Design review of a minibinder against human intraflagellar transport protein 25 homolog

The surface that this minibinder covers on human intraflagellar transport protein 25 homolog (IFT25) is made mostly of loops, with a few strand residues among them. It mixes aromatic side chains with polar and charged ones, and the 75-residue binder meets it with several strands and their adjoining loops.

Target sequence: MRKIDLCLSSEGSEVILATSSDEKHPPENIIDGNPETFWTTTGMFPQEFIICFHKHVRIERLVIQSYFVQTLKIEKSTSKEPVDFEQWIEKDLVHTEGQLQNEEIVAHDGSATYLRFIIVSAFDHFASVHSVSAEGTVVSNLSS

Starting binder sequence: QRRFPTERFEADIRLEYPDGSFREARASVTVVEFPSDVIYGFRLEEDGSVFVSSDEIDDGIYRVFIDGEEVIVRQ

Modelled complex:
């Protein structure tokens, strides 16, 4: 099986929900493959976004690039709709002023159709997410 | 890894809305200079509102002044 970045919008994935957005820094920037773009939060924490793969995938590794994120929870769902999320990963990220956070996570039990990212808290008034990538394989295109 | 200059300062914030109303507060402002944009983040503590202003065109809802100087939106 060929491993690809499952999150890329060019691979058919989509951010289907974000709880806040600035028009110049929309949530689509999280998965556009451009390291110069980012999404910013514009409201009270917690804040969240949901990536839909539009297919069944098996995730083996996540890389998250962000700024000011403190506590991050990741939930996943294998449902056809974005429901029945289960807690999957929880991390307290380290912040070094002036440097992007780069969190690499080896994933276990990474079957999913959706990922829900919950920024529980941040080191400042806002947080930004510059990319989320997921190395893994496509198990099947959606079929009933 | 490129560094992103980050500064914090206390400032008098004024938001002016198109209908002539305004909000004022003293707030901590965080400025982060990303390669593609400068972000101004602040929170109005009196009601827990959080505002992030970039150097991009706002959506026409309000004008932001930090210590009496308008934050200039650039394209």
């Amino acid at each position: 099986m060929r491993k690809i970045d499952l999150c890329l919008s060019s691979e058919g994935s989509e951010v289907i929900l974000a709880t806040s957005s600035d028009e110049k820094h929309p949530p689509e920037n999280i998965i556009d493959g451009n390291p110069e773009t980012f999404w910013t939060t514009t409201g009270m924490f917690p804040q969240e976004f949901i990536i839909c793969f539009h297919k069944h995938v098996r995730i083996e590794r996540l890389v998250i690039q962000s700024y000011f994120v403190q506590t991050l929870k990741i939930e996943k769902s294998t449902s056809k709709e974005p429901v029945d999320f289960e807690q999957w990963i929880e991390k307290d990220l380290v912040h070094t002023e002036g440097q992007l956070q780069n969190e690499e996570i080896v994933a276990h039990d990474g079957s999913a159709t959706y990922l829900r990212f919950i920024i529980v808290s941040a080191f400042d008034h806002f947080a930004s997410v510059h990319s989320v990538s997921a190395e893994g394989t496509v198990v099947s295109n959606l079929s009933s | 890894q490129r560094r992103f200059p980050t500064e914090r300062f206390e400032a008098d914030i004024r938001l002016e809305y198109p209908d002539g109303s305004f909000r004022e507060a003293r707030a901590s402002v965080t400025v982060v200079e990303f390669p593609s944009d400068v972000i101004y983040g602040f929170r109005l503590e009196e009601d827990g509102s959080v505002f992030v202003s970039s150097d991009e065109i706002d959506d026409g809802i309000y004008r932001v002044f930090i210590d009496g100087e308008e934050v200039i939106v650039r394209q």

All structures and binding changes here are computed, not measured. Each variant is made from and compared with the parent, meaning the best design so far. Replacements are always in the binder, and target residues are labelled as such.

R3E+D37S+R43K is predicted to bind about as well as the starting design, which remains the parent. In the third strand, S37 gives up the salt bridge from D37 to target K24, keeps the hydrogen bond to target H25 and picks up target F38. E3 forms a backbone hydrogen bond with target G98, while K43 stays against target H125 and also reaches target M44. These gains may offset the lost charge pair.

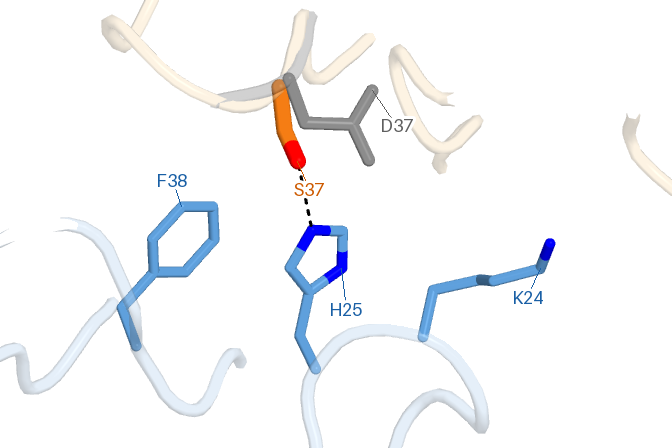
D37S is shown with the old side chain in gray, the new one in orange, and target K24, H25 and F38 in blue. Only one of the repeated predictions is pictured each time, with dashes for its possible hydrogen bonds; only those that persist from model to model count as bonds in the text.

The T30S+S36D+E56Q change leaves predicted affinity essentially unaltered and is not kept. In the second strand, S30 preserves the hydrogen bond to target D124 but, lacking threonine's methyl group, loses target F68. D36 drops the hydrogen bond that serine makes to the backbone of target E36. Possibly in compensation, Q56 settles against target K24, which E56 only grazes.

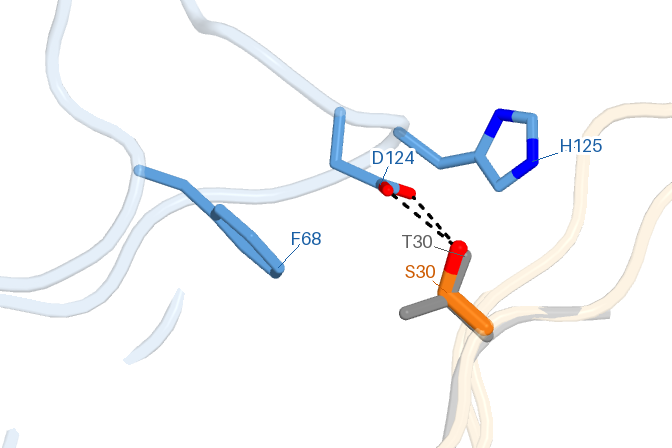
T30S is shown with target F68, D124 and H125.

The modelled grip of T6I+F34Y+I39P on the target loosens greatly. The variant cannot be placed reliably, so only the parent's contacts offer clues. There, T6 hydrogen-bonds to target Y67, F34 lies among target F38, Y67 and H130, and I39 rests on target F38 and F126. Proline lacks a backbone NH and could disrupt the third strand, and a tyrosine hydroxyl may fit poorly among the rings, but no replacement can be singled out.

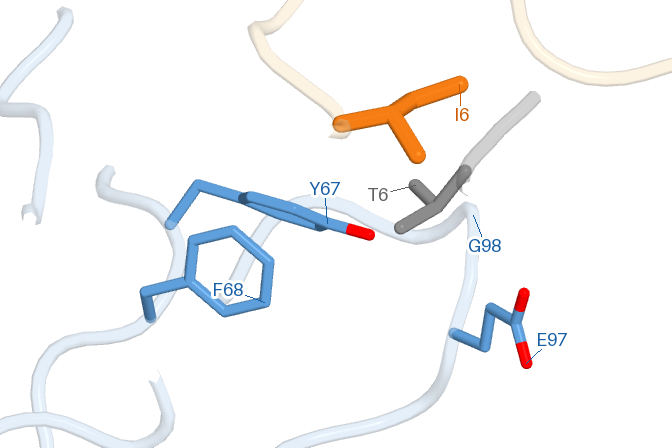
T6I is shown with target Y67, F68, E97 and G98.

Edited by S28Y+P35H+V50H, the binder is expected to bind slightly less strongly. Y28 keeps serine's backbone hydrogen bond to target H125 and adds nothing. H35 bonds to the backbone of target P35, while neighbouring S36 loses its bond to target E36. H50 extends valine's contacts with target G43 and H125 to target T42 and M44, and bonds to the target H125 backbone. The broader contact does not explain the small decline.

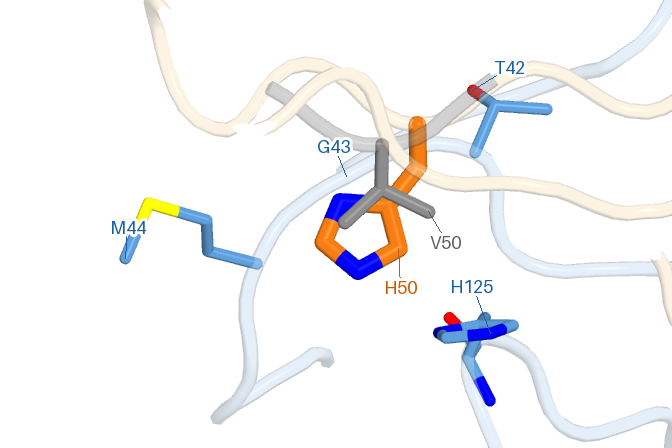
V50H is shown with target T42, G43, M44 and H125.

With Q1E+D37S+G48D, computed binding comes out slightly stronger than for the parent. E1 hydrogen-bonds to target Q99, where Q1 has no steady partner. S37 again trades target K24 for target F38 while holding target H25, and D48, like the glycine before it, only brushes target M44. Elsewhere, binder V32 gains target F126 and binder S54 bonds to target D22. D37S also appears in a neutral variant, so the credit stays with the combination, which becomes the parent.

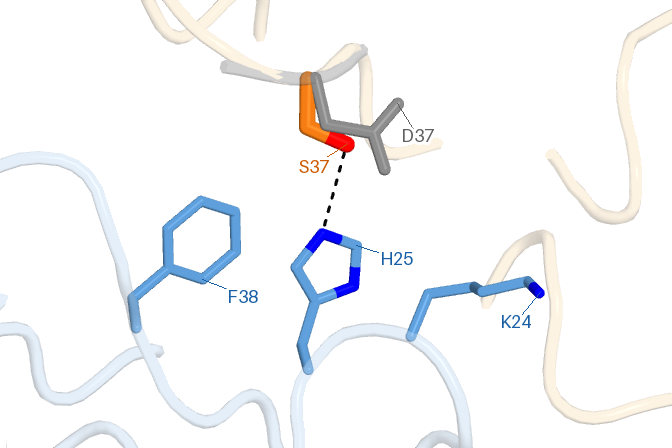
D37S is shown with target K24, H25 and F38.

The E1Y+S28Y+D55N variant is a weaker predicted binder than this new parent. Y1 retains the hydrogen bond to target Q99, Y28 retains the backbone bond to target H125, and N55 meets target T42, whereas D55 only skims target D22. The cost may lie elsewhere, since binder F4, V32 and S37 lose touch with target Y67, F126 and F38, respectively, all of them aromatic.

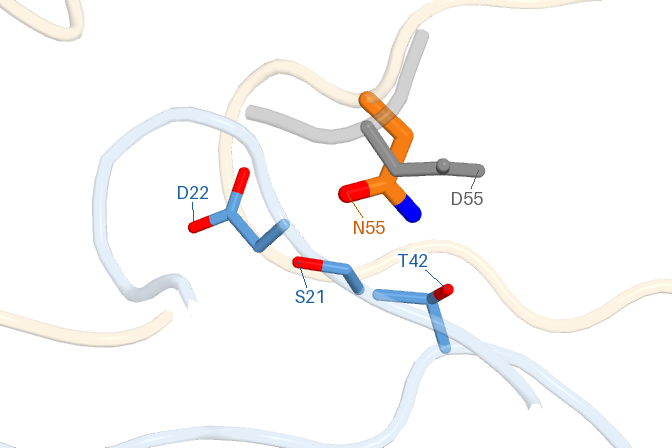
D55N is shown with target S21, D22 and T42.

Set against the parent, R3E+T30S+I39P is predicted to bind worse. Position 3 remains marginal, S30 again loses target F68, and P39 keeps target F38 and F126 but loses target H25. Binder F4 also leaves target Y67. R3E and T30S each occur in a neutral variant, while both variants with I39P fall back, so proline in the strand is the likeliest cause.

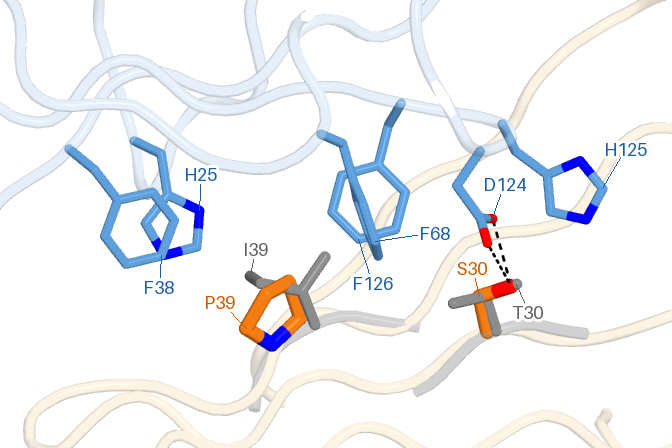
T30S+I39P is shown with target H25, F38, F68, D124, H125 and F126.

The I39V+F51L+D55F change makes little difference to computed affinity, and the parent stands. V39 loses target H25 but holds target F38 and F126 and adds target T40. Valine, like isoleucine, is branched at the beta carbon and suits a strand, which may be why it is tolerated. Neither L51 nor F55 finds a steady partner, and the residues they replace hardly engage the target either.

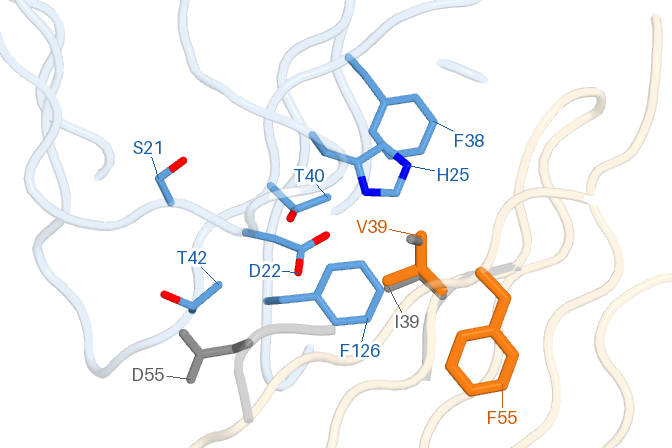
I39V+D55F is shown with target D22, H25, F38, T40, T42 and F126.

The predicted grip of R2Q+R3T+D55E neither tightens nor loosens, and the variant is set aside. Q2 and T3 stay at the fringe near target G98, as the arginines do. The longer E55 reaches a salt bridge with target K24, but binder E56 comes close to the like charge of target E23, and binder S37 and V50 lose target F38 and H125, respectively. These effects plausibly cancel.

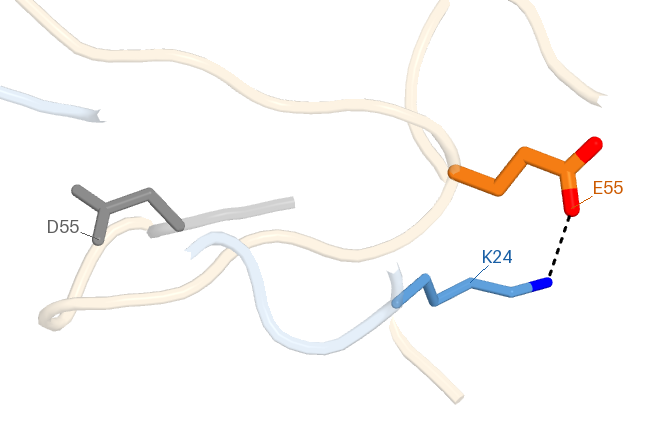
D55E is shown with target K24, the old binder laid onto the new pose.

Carrying E1Q+F42Y+R43K, the binder is expected to bind about as strongly as before, so the parent is retained. Q1 hydrogen-bonds to target Q99 as glutamate does, suggesting that this bond needs no charge. Y42 remains barely in reach of target H125, and K43 takes over arginine's contact with it. Binder E56 gains hydrogen bonds to target K24 and H25, while some packing on target F38, M44 and F126 is lost.

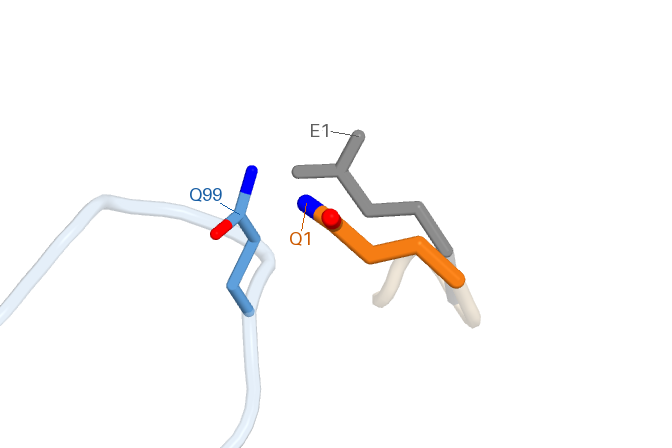
E1Q is shown with target Q99.

With T6V+D55E+R63K, modelled binding comes out slightly stronger, and this variant becomes the parent. In the first strand, V6 stays against target E97 but gives up threonine's hydrogen bond to target Y67, so that bond appears dispensable. E55 makes no salt bridge here and only grazes target E23, while position 63 has no steady contact before or after. The gain may come from binder R3 settling on target G98 and Q99 and binder F34 reaching target L100.

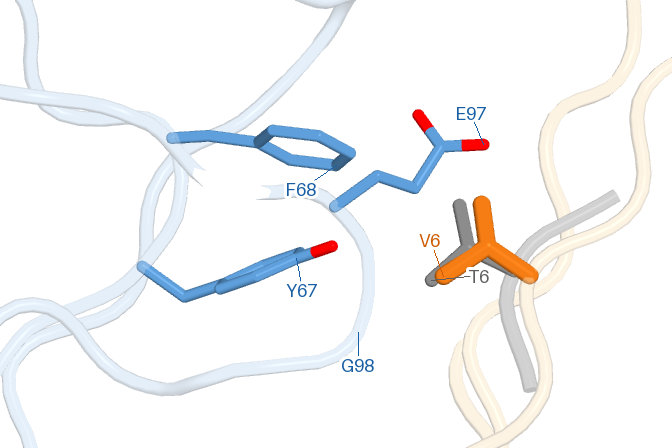
T6V is shown with target Y67, F68, E97 and G98.

The R3Y+F4W+E56R variant is much the same as the parent in predicted binding and is not adopted. W4 occupies phenylalanine's place against target Y67, G98, Q99 and L100, with an extra hydrogen bond to the target G98 backbone. Y3 bonds to that backbone too, replacing arginine's bond to target E97, and R56 has no lasting contact. The larger ring seems to fit, although binder F34 loses target L100.

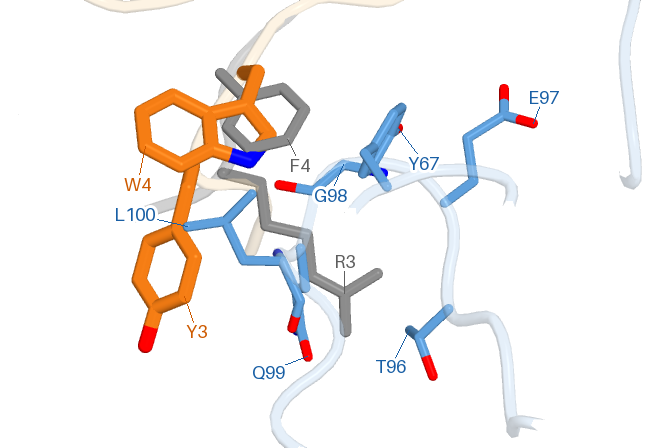
R3Y+F4W is shown with target Y67, E97, G98, Q99 and L100.

Compared with the parent, R3T+P5K+F9Y is predicted to bind better, and all three replacements are carried forward. T3 stays on target G98 and Q99 without arginine's hydrogen bond to the target E97 backbone. Positions 5 and 9 have no steady target contact in either design, and binder S54 regains a bond to target D22. The contacts do not explain the improvement. R3T also occurs in a neutral variant, so an effect of K5 or Y9 on the binder's own shape is possible.

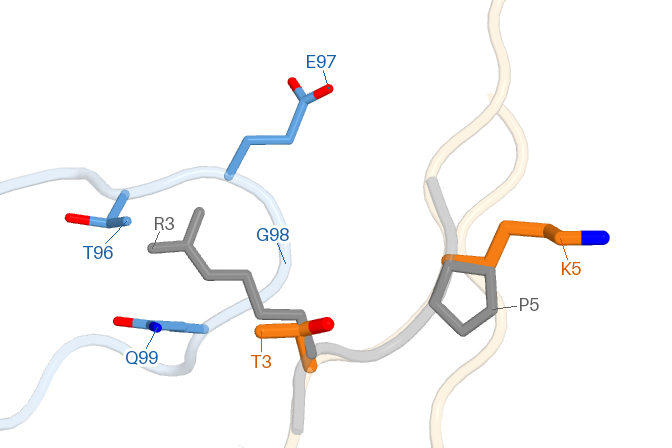
R3T+P5K is shown with target T96, E97, G98 and Q99.

The T3R+S37E+G41A change does not appreciably alter predicted affinity and is dropped. R3 keeps target G98 but loses target Q99, and E37 preserves serine's hydrogen bond to target H25 and contact with target F38. A41 engages more closely than glycine, touching target F126 and bonding through its backbone to target H125. Binder S28 loses its own bond to that histidine, which may even the balance.

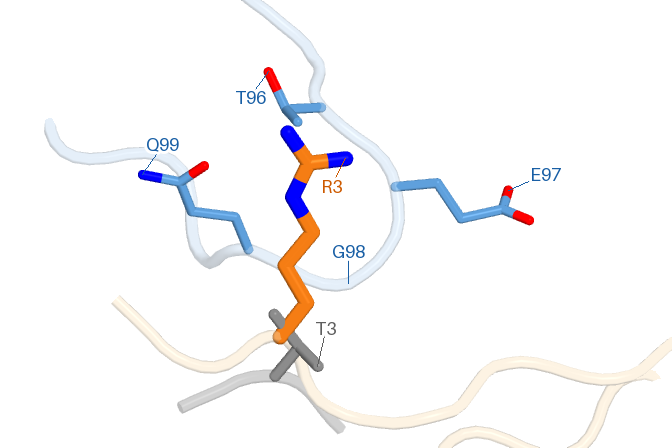
T3R is shown with target T96, E97, G98 and Q99.

The computed grip of R8D+S28Y+F65N loosens. In the parent, R8 forms salt bridges with target E97 and D124. The short, negative D8 has no steady contact and would be repelled by those acids, making charge reversal a likely cause. It is not isolated, however: N65 loses phenylalanine's contact with target E23, and Y28, despite keeping its backbone bond to target H125, again appears in a variant that falls back.

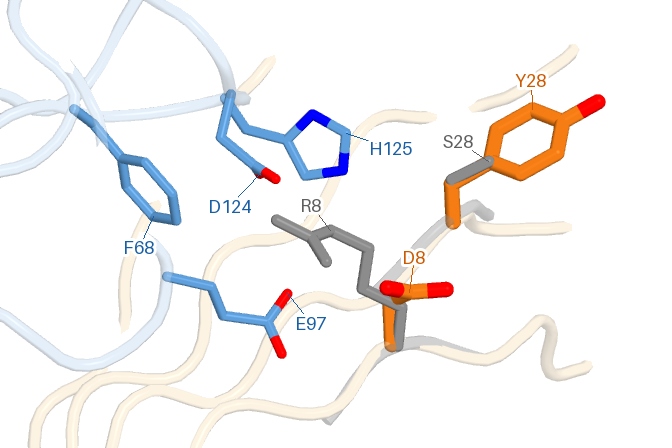
R8D+S28Y is shown with target F68, E97, D124 and H125.

Edited by E10P+S36N+G41A, the binder is expected to bind about as strongly as the parent, which stays in place. Position 10 has no steady target contact as either residue, and this result suggests that some strand positions tolerate proline. N36 hydrogen-bonds to target E36, as serine does, and A41 fills space against target H125 and F126 that glycine scarcely reaches. Binder S37 and I39 both lose contact with target H25, perhaps offsetting that gain.

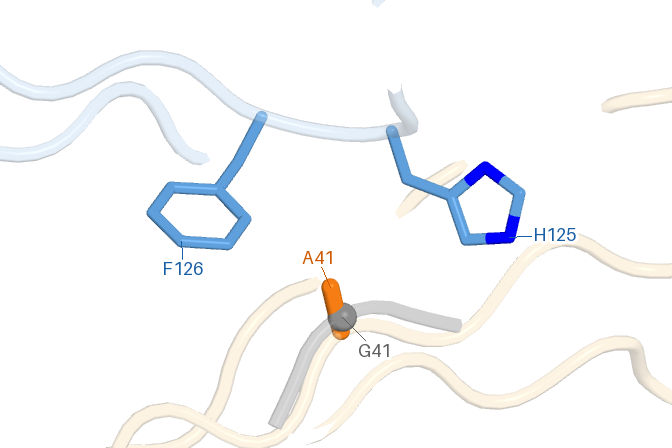
G41A is shown with target H125 and F126.

With V6K+T30S+D48F, predicted binding comes out far weaker than for the parent, and no trustworthy bound arrangement emerges. In the parent, V6 sits against target Y67 and E97, T30 against target F68 and D124, and D48 at the edge of target M44. T30S is tolerated in one earlier combination, which shifts suspicion to the others. A long, charged lysine may not fit valine's site despite the nearby acid, or F48 may disturb the fourth strand.

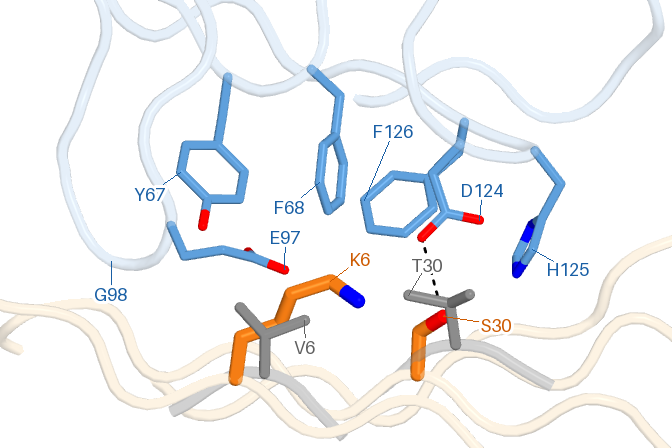
V6K+T30S is shown with target Y67, F68, E97, D124, H125 and F126.

The best design overall is the parent produced by R3T+P5K+F9Y. Relative to the start it carries Q1E+R3T+P5K+T6V+F9Y+D37S+G48D+D55E+R63K. Its predicted binding is far better than the starting design's, and its interface is modelled with confidence.

Final binder sequence: ERTFKVERYEADIRLEYPDGSFREARASVTVVEFPSSVIYGFRLEEDDSVFVSSEEIDDGIYKVFIDGEEVIVRQ

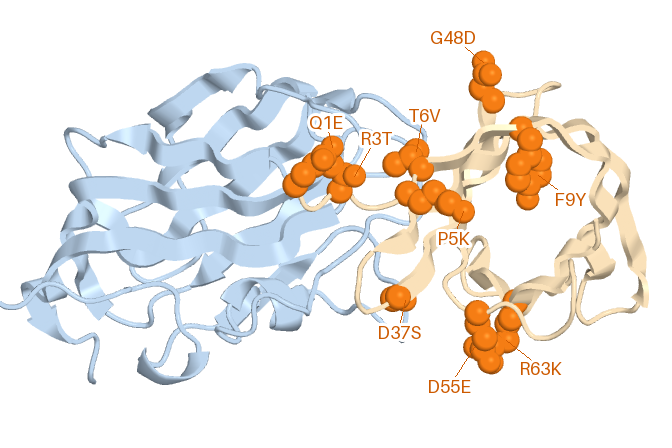
The whole final complex is shown with the target in pale blue, the binder in pale orange and the side chains that differ from the start as orange spheres.

The predictions favor a binder that covers this target's aromatic residues with a hydrophobic face. Position 4 suits an aromatic ring against target Y67 and L100, with its backbone bonded to target G98. Binder V32 covers target Y67, F68 and F126, and binder F34 covers target F38, Y67, L100 and H130. Position 39 suits isoleucine or valine against target F38 and F126, while valines at 50 and 52 meet the target loops around T42 and H125. Some of this rests on contacts alone, since V32 and V52 are never replaced.

Around that face, the predictions favor arginine at 8 between target E97 and D124, a compact valine or threonine at 6, and threonine at 30 to serve both target F68 and D124. Serine suits positions 28, 36 and 37, which hydrogen-bond to target H125, E36 and H25, respectively, and either arginine or lysine serves at 43 beside target H125. Binder positions 3, 55 and 56 accept varied chemistry, and a salt bridge to target K24 appears optional.

The predictions argue against proline at 39, an acid at 8, tyrosine at 28, and the combinations containing T6I+F34Y or V6K+D48F, though each is seen only alongside other replacements. Extra contacts at the rim often bring no predicted gain, so the favored designs are those that keep the strands intact and seated on the target's aromatic surface.